# Side-chain swaps in a minibinder against a ChrR cupin-like domain-containing protein

The target was a ChrR cupin-like domain-containing protein, modelled with this sequence: MNLYDDSHWQEASEYGSGAEKKTLRDENGKKTILLRLPENFHMANHTHVTTEQHFILDGEYKSEGKVYHKGDYQVFSAHENHGPLESEKGALVLVVWDSYQPKN

The starting design was an 86-residue minibinder: SEERRERIRQLIQDFIEDTREEIRVLPANILQFIRNYLKAKKEAKSGEEARKALERLIEDIRQRIKNFIDNITIRTERLIRELAKQ

Backbone model:
């Protein structure tokens, strides 16, 4: 699969309006997607049931007031409420989700 | 066996506790969205800004509710898979 061609893009309903994804791996609750955030993207506070890793490949986004750009890495811990995710100009992010684990 | 019964009990307890915590957090998030809206409405300099603030609130609530439903779905699917292993 080519990461940047026009094929395999679908709505990323887990994220805010206009977000798109390519699913690269989906095995037993472990997922890897390529996430494309549009201009003026906004996603409000939410809770993750899985740990989610972000590798920013292009563009930038603001997460809980701090700006992350190409080359930055962030992890969103499971079972925590996370603040807004916003992008003025859009971003391309490789996202890796762990399998769901109970909080204990 | 007693070990099987204990594993089943633990799986159900984990599901219940995680679900209870999400039910606790959801209203707090929605209340914060409402507070954000009221502030933006108060600071709005035009009817257009006030309208956009309302649209943001509605979308934030819709998105948060979908997030809650998705999380329940994920927990339920895992619980079923783990119970099937017992």
């Amino acid at each position: 699969m080519n990461l940047y061609d026009d094929s395999h893009w679908q709505e990323a309903s887990e994220y805010g309006s206009g977000a798109e994804k390519k699913t690269l791996r989906d095995e037993n609750g472990k997922k890897t997607i390529l996430l494309r955030l549009p201009e003026n993207f906004h996603m409000a506070n939410h809770t993750h049931v899985t740990t989610e890793q972000h590798f920013i490949l292009d563009g930038e986004y603001k997460s809980e007031g701090k700006v992350y750009h190409k080359g930055d890495y962030q992890v969103f811990s499971a079972h925590e409420n996370h603040g807004p995710l916003e992008s003025e100009k859009g971003a391309l992010v490789l996202v890796v989700w762990d399998s769901y684990q109970p909080k204990n | 066996s007693e070990e099987r019964r204990e594993r089943i009990r633990q799986l159900i307890q984990d599901f219940i506790e995680d679900t209870r915590e999400e039910i606790r957090v959801l209203p707090a998030n929605i209340l914060q969205f409402i507070r954000n809206y009221l502030k933006a409405k108060k600071e709005a300099k035009s009817g257009e800004e006030a309208r956009k603030a309302l649209e943001r609130l509605i979308e934030d609530i819709r998105q948060r509710i979908k997030n809650f439903i998705d999380n329940i779905t994920i927990r339920t699917e895992r619980l079923i898979r783990e119970l099937a292993k017992q």

The site consisted mostly of target loops: the stretch following H42 and running to about V49, the region around N81, and the C-terminal tail from Y100 onward. Binder helix 2 followed the first stretch, where its N67 and N71 hydrogen-bonded to the backbone of target T47, and met target Y100 through I74, R75 and R78. Binder helix 1 reached the tail with D14 and D18, and target N81 with V25 and N29.

Structures and outcomes were computed rather than measured, with each verdict resting on how a predicted interface scored. Each mutant was compared with its parent, the best design up to that point.

## 1. F33S, R64I and N67H

Together, F33S, R64I and N67H were predicted to be harmful. In the parent, binder F33 lay against target A44 and N45, while binder R64 and N67 both hydrogen-bonded to target T47. The mutant could not be placed reliably, so its contacts were unknown. Removing an aromatic surface while altering both polar groups may have loosened the hold on this loop, but no single swap could be blamed.

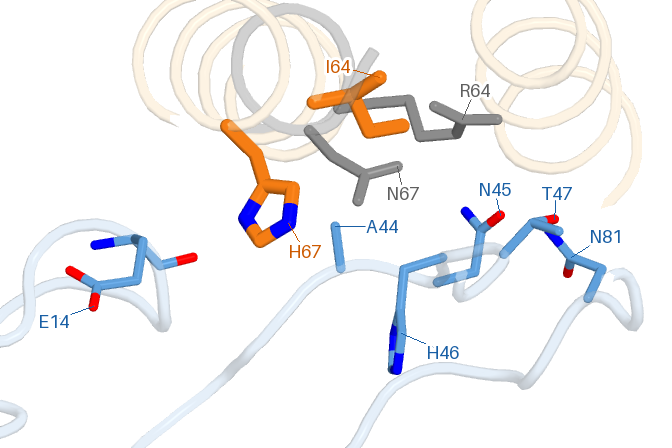
R64I and N67H near target N45, H46 and T47, with old side chains in gray, new ones in orange and target residues in blue. The close-ups each come from a single predicted structure, whose polar contacts are dashed; some don't hold up in repeat predictions, and the text doesn't count them.

## 2. N67Q

The single swap N67Q was far inferior by the score. Binder N67 had rested against target H46 and bonded to the backbone of T47, whereas the mutant had no trustworthy bound arrangement. Glutamine retains the amide but adds a methylene, which suggested that this part of helix 2 had little room for a longer side chain.

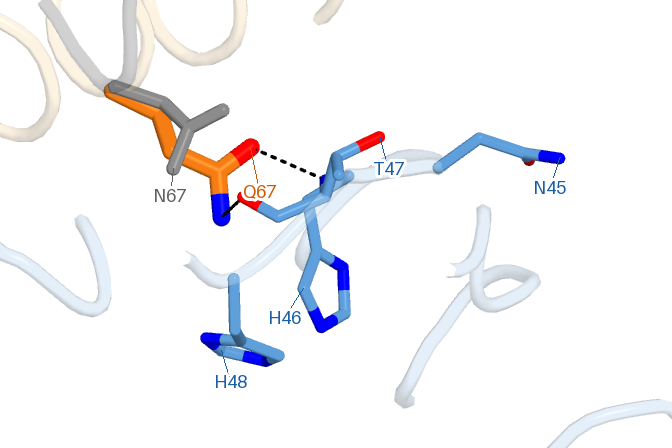
N67Q beside target N45, H46, T47 and H48.

## 3. V25W

With V25W in helix 1, the modelled interaction became much weaker. The valine had sat against target N81, and the model found no dependable placement for the mutant. The large indole may have been hard to accommodate in this parent, although there were no contacts with which to test that idea.

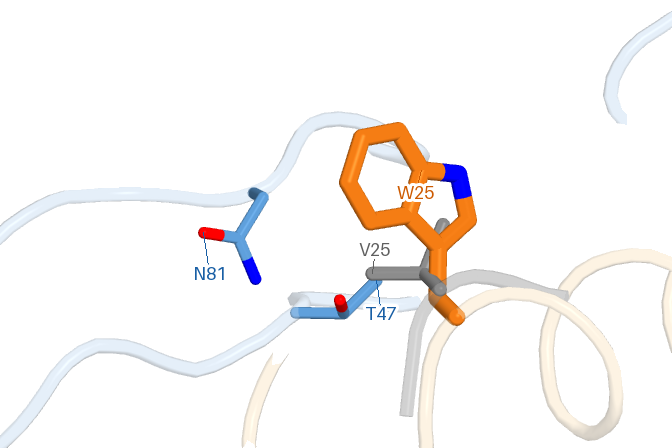
V25W near target T47 and N81, with the mutant laid onto the parent's pose.

## 4. R78Y

R78Y was predicted to boost binding greatly, and the mutant became the parent. Binder R78 had contacted target Y100 and P102 and hydrogen-bonded to the Y100 backbone. Tyrosine kept both neighbours without that bond. Elsewhere, binder D18 lost its bond to target Y100 and gained contact with K103, while binder E22 drew back from target T47. A flat, rigid ring probably suited the tail's tyrosine and proline rings better than a flexible, charged chain did.

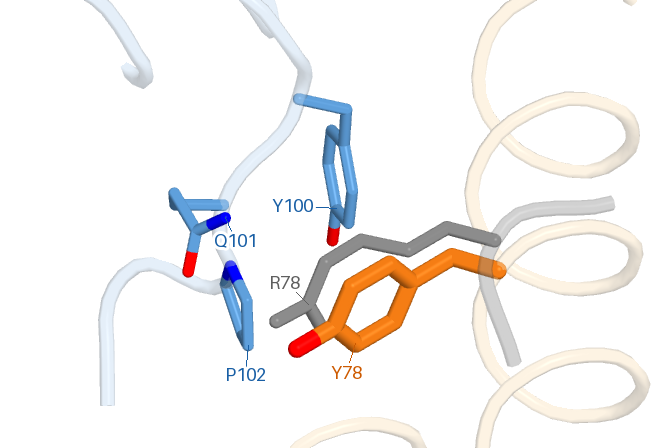
R78Y with target Y100, Q101 and P102.

## 5. E22Q, R64E and R75I

The combination of E22Q, R64E and R75I was superior by the score, and all three swaps were carried forward. Binder Q22 settled against target V49, which the glutamate had only grazed. Binder E64 gave up the arginine's bond to target T47, and binder I75 preserved the contact with target Y100.

Helix 1 also gained hydrogen bonds, from E17, D18 and N29 to target N104, Y100 and N45 respectively, although binder V25 parted from target N81. Removing charges beside the largely nonpolar V49 and Y100 of the target may have helped, but the contributions could not be separated.

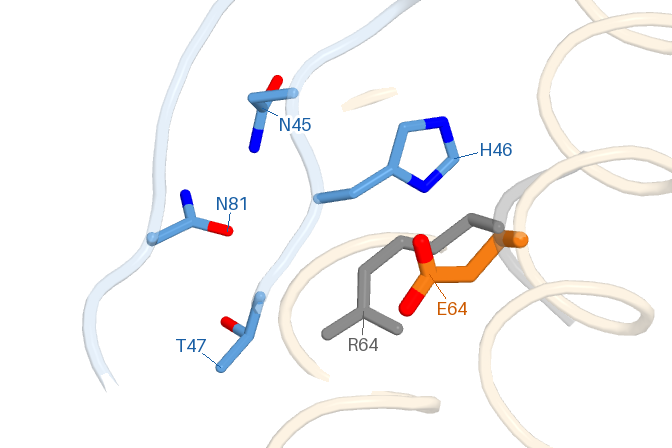
R64E near target N45, H46, T47 and N81.

## 6. D60M

D60M made the design much less likely to bind, by the model. Both aspartate and methionine lay against target A44, and the only contact lost was between binder K66 and target S13. So small a change did not explain the penalty, though this helix 2 position may have favored a short, polar side chain.

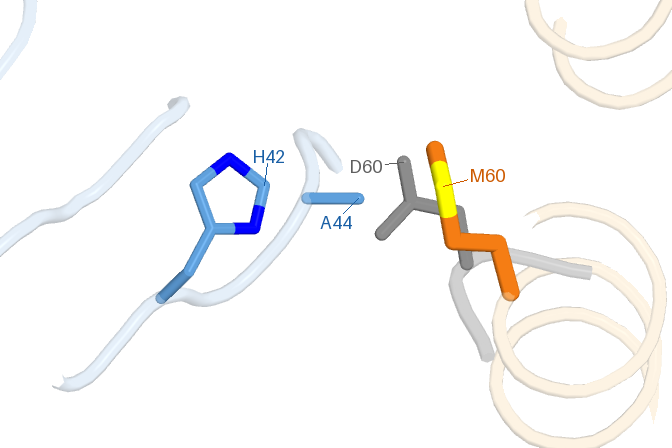
D60M beside target H42 and A44.

## 7. N67L, D70K and N71Y

Swapping in N67L, D70K and N71Y was predicted to diminish binding sharply. Binder L67 still touched target H46, and binder Y71 lay against target H48 and V49, but neither reproduced the asparagines' hydrogen bonds to the T47 backbone. Binder position 70 remained peripheral despite its reversed charge. Leaving that backbone without these polar partners, or crowding it with tyrosine, could have accounted for the decline.

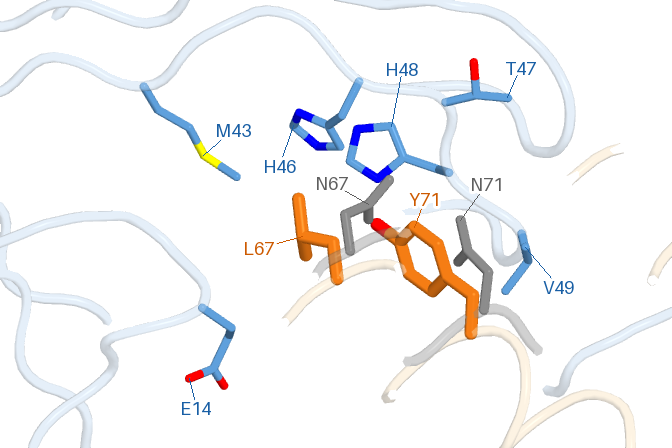
N71Y and N67L along target H46, T47, H48 and V49.

## 8. E6R

The charge reversal E6R was predicted to be harmless, but offered no gain and was not kept. Neither side chain made a lasting contact with the target, so this early part of helix 1 appeared to lie outside the interface.

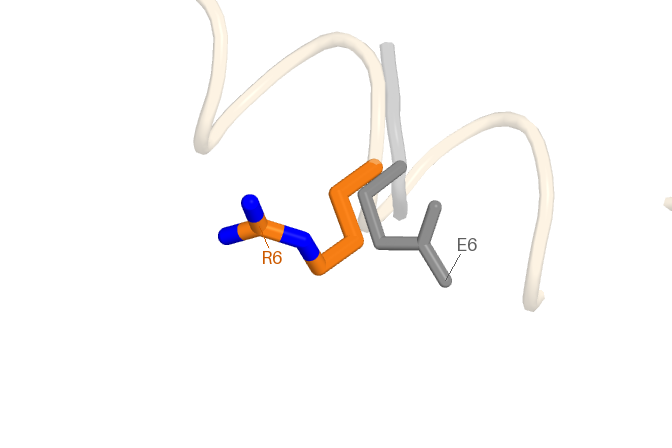
E6R, with no target residue near enough to be drawn.

## 9. E17D

E17D left the modelled interaction essentially unchanged, and the parent was retained. Binder E17 had hydrogen-bonded to target N104, which the shorter aspartate only brushed. The bond seemed to contribute little, perhaps because a residue at the very end of a chain tends to be mobile and exposed to water.

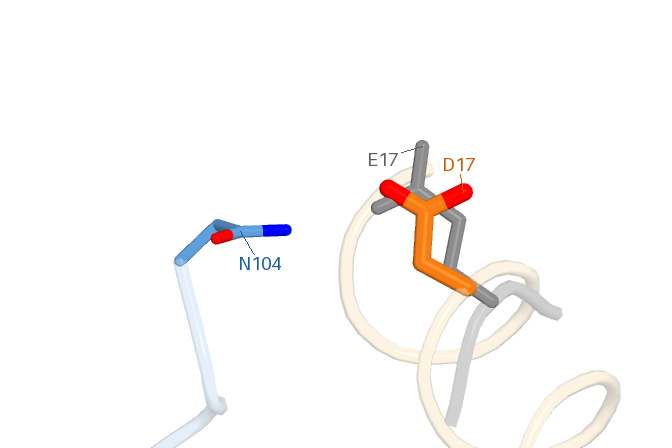
E17D beside target N104.

## 10. Q22Y

By the score, Q22Y was level with the parent, and it was not adopted. Binder Q22 had contacted target V49. Tyrosine additionally reached target T47, H48 and H79, hydrogen-bonding to H79 and to the H48 backbone. The richer contacts brought no predicted advantage, possibly because the cost of stripping water from these polar groups offset the new bonds.

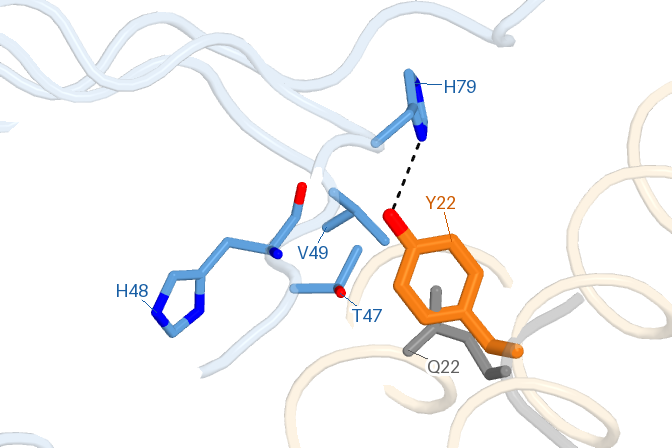
Q22Y among target T47, H48, V49 and H79.

## 11. F33N

The F33N mutant was about as likely to bind as the parent, by the model, and was set aside. Binder F33 had leaned on target A44, while asparagine only skimmed A44 and N45. The ring thus appeared dispensable in this parent, hinting that the swaps at binder positions 64 and 67 had mattered more in mutant 1.

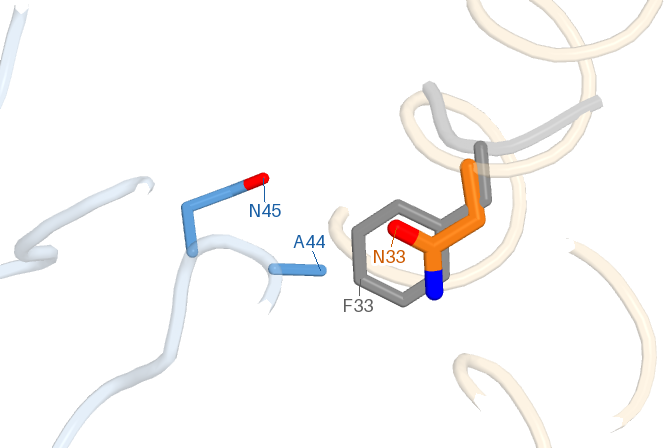
F33N beside target A44 and N45.

## 12. I75W

I75W was predicted to be very harmful. Tryptophan touched target Y100 as isoleucine had, but the surrounding interface shifted. Binder Y78 lost target P102, and binder Q22 lost target V49. New contacts arose from binder L11, D18 and N71 to target Y100, H79 and H48 respectively. The bulky indole probably disturbed the seating of the tail, at a cost that these additions did not repay.

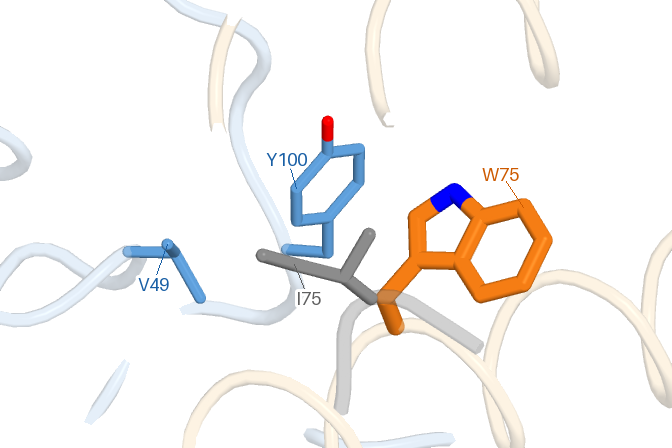
I75W with target V49 and Y100.

## 13. Q22D, K66Q and Y78Q

The modelled interaction weakened greatly with Q22D, K66Q and Y78Q. Binder D22 no longer reached target V49, and binder Q66 let go of target S13. Binder Q78 stayed against target Y100 but lost P102. Binder I74 gained target T50, while the bond from binder E17 to target N104 disappeared. In light of mutant 4, removal of the ring at position 78 was a plausible contributor, though it was not isolated here.

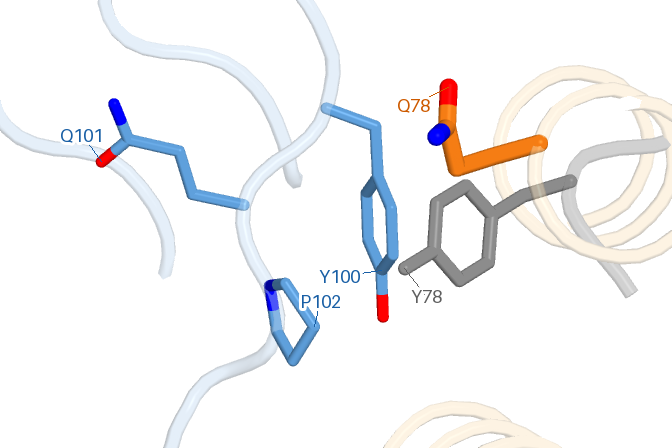
Y78Q with target Y100, Q101 and P102.

## 14. V25W

V25W, now made on the parent from mutant 5, was predicted to be helpful and was carried forward. In this background binder V25 made only glancing contact with target T47, whereas tryptophan rested against both T47 and N81.

The same swap had been strongly disfavored in mutant 3, before R78Y, E22Q, R64E and R75I were present. Since binder R64 had once bonded to target T47, its replacement may have freed room for the indole, although any of the intervening swaps could have been responsible.

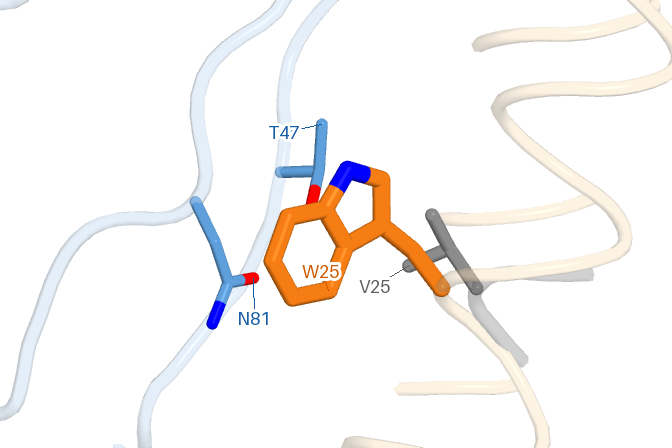
V25W beside target T47 and N81.

## 15. D18W

Against the new parent, D18W was far inferior by the score. Binder D18 had hydrogen-bonded to target Y100 and the backbone of K103, and tryptophan exchanged these bonds for contact with P102. Binder D14 also lost target P102, and binder I75 lost target V49. The small carboxylate probably held the tail in a way that an indole, a poor hydrogen-bond acceptor, could not.

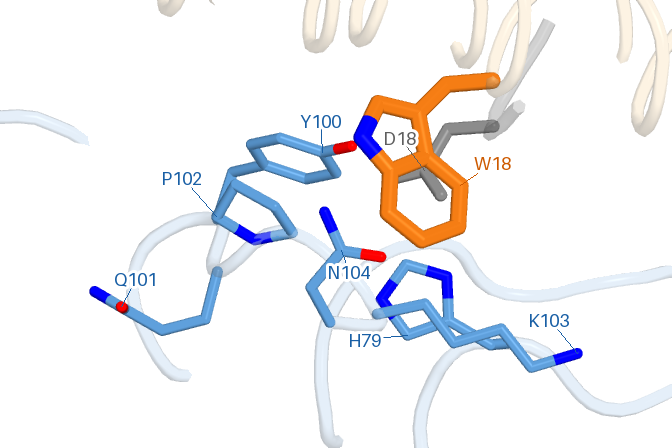
D18W near target H79 and the tail from Y100 to N104.

## 16. D14K, W25Y and I74F

A mutant carrying D14K, W25Y and I74F was much less likely to bind, by the model. Binder position 14 moved from target P102 to Y100. Binder Y25 kept target T47 and N81 and added E80, while binder F74 added target T50 to V49 and Y100. Binder R56 gained a bond to target H42.

However, binder Q22 left target V49, and binder N29 and Q63 lost their bonds to target N45 and the S13 backbone respectively. These scattered losses suggested that the binder had shifted, without identifying which swap moved it.

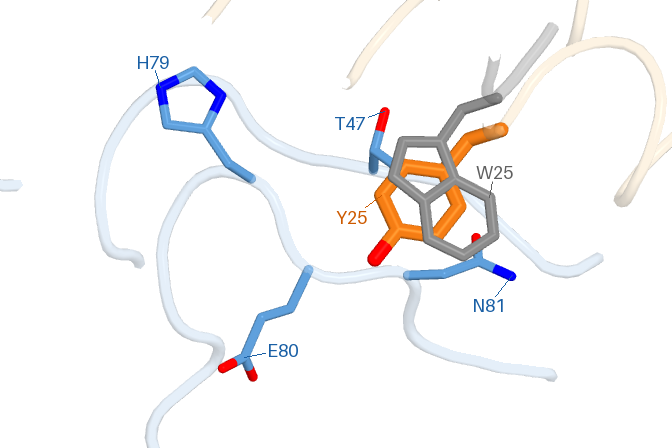
W25Y near target T47, H79, E80 and N81.

## 17. D18E, E21R and E64D

D18E, E21R and E64D were together predicted to diminish binding. Binder E18 kept the bond to target Y100 but traded the K103 backbone for H79. Binder E21 had formed a salt bridge with target K103, whereas the like-charged arginine merely lay alongside it. Binder position 64 stayed marginal, and binder N29 lost its bond to target N45. A poorer hold on target K103 was a reasonable explanation, though it could not be assigned to one swap.

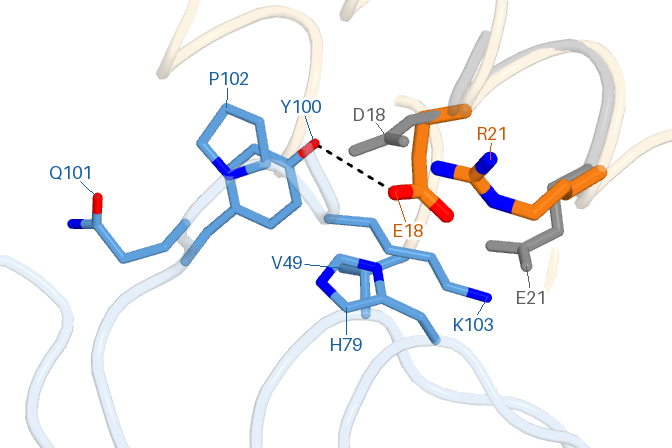
D18E and E21R with target H79, Y100 and K103.

## 18. N67T

N67T was predicted to be harmless, and the parent stood. Threonine lost the asparagine's bond to the backbone of target T47 and only lightly touched H46 and T47. That bond therefore seemed unnecessary in this parent. Set beside the unfavorable mutants carrying glutamine, histidine or leucine here, the result suggested that compactness mattered more, although the parents differed and the last two came with other swaps.

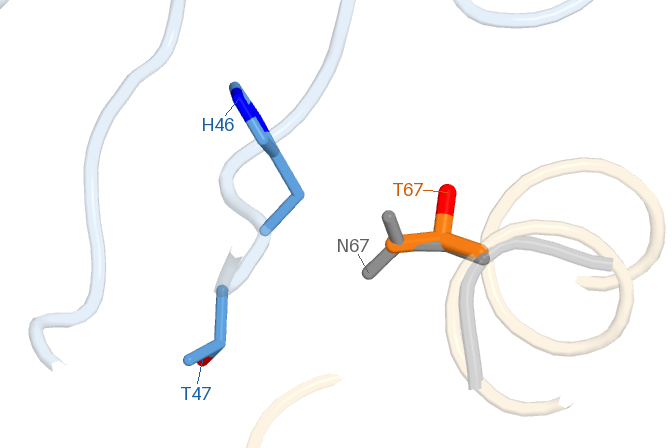
N67T beside target H46 and T47.

## The final design and the preferences of the site

The best design overall was mutant 14, which carried E22Q, V25W, R64E, R75I and R78Y. It was far superior to the start by the score, and its interface was predicted with confidence.

Its sequence was: SEERRERIRQLIQDFIEDTREQIRWLPANILQFIRNYLKAKKEAKSGEEARKALERLIEDIRQEIKNFIDNITIITEYLIRELAKQ

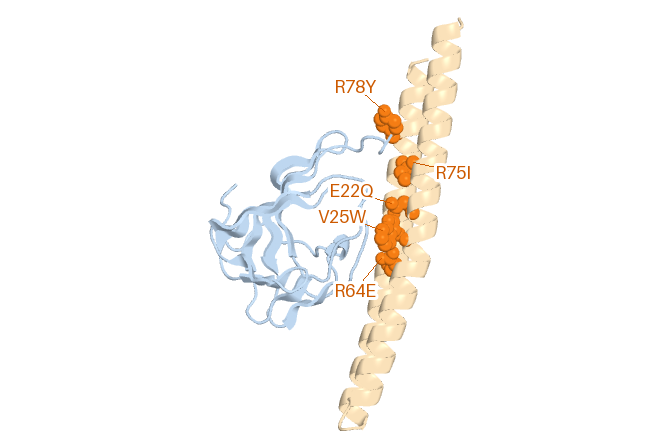
The whole final complex, with the target in pale blue, the binder in pale orange and the side chains that differ from the start as orange spheres.

The predictions favored a largely nonpolar surface facing target V49, Y100 and P102. Tyrosine at binder position 78 gave the clearest single gain, and isoleucines at 74 and 75 completed the patch. On helix 1, the favored design held the tail with acids: binder D18 bonded to target Y100 and the K103 backbone, and binder E21 paired with the K103 charge.

Along the target's T47 loop, the predictions favored compact polar side chains on the binder: aspartate at 60, asparagine or threonine at 67 and, on less direct evidence, asparagine at 71. Tryptophan at binder position 25 suited target T47 and N81, but only once the other retained swaps were present. Binder positions 6, 17, 22 and 33 tolerated the single swaps tried.

The changes to avoid, by the model, were tryptophan at binder position 18 or 75, methionine at 60 and glutamine at 67. Combined swaps also argued against removing the ring at 78 or placing a positive charge at 21. Added contacts were not in themselves an advantage, and the predictions favored extra bulk only where it left the rest of the interface in place.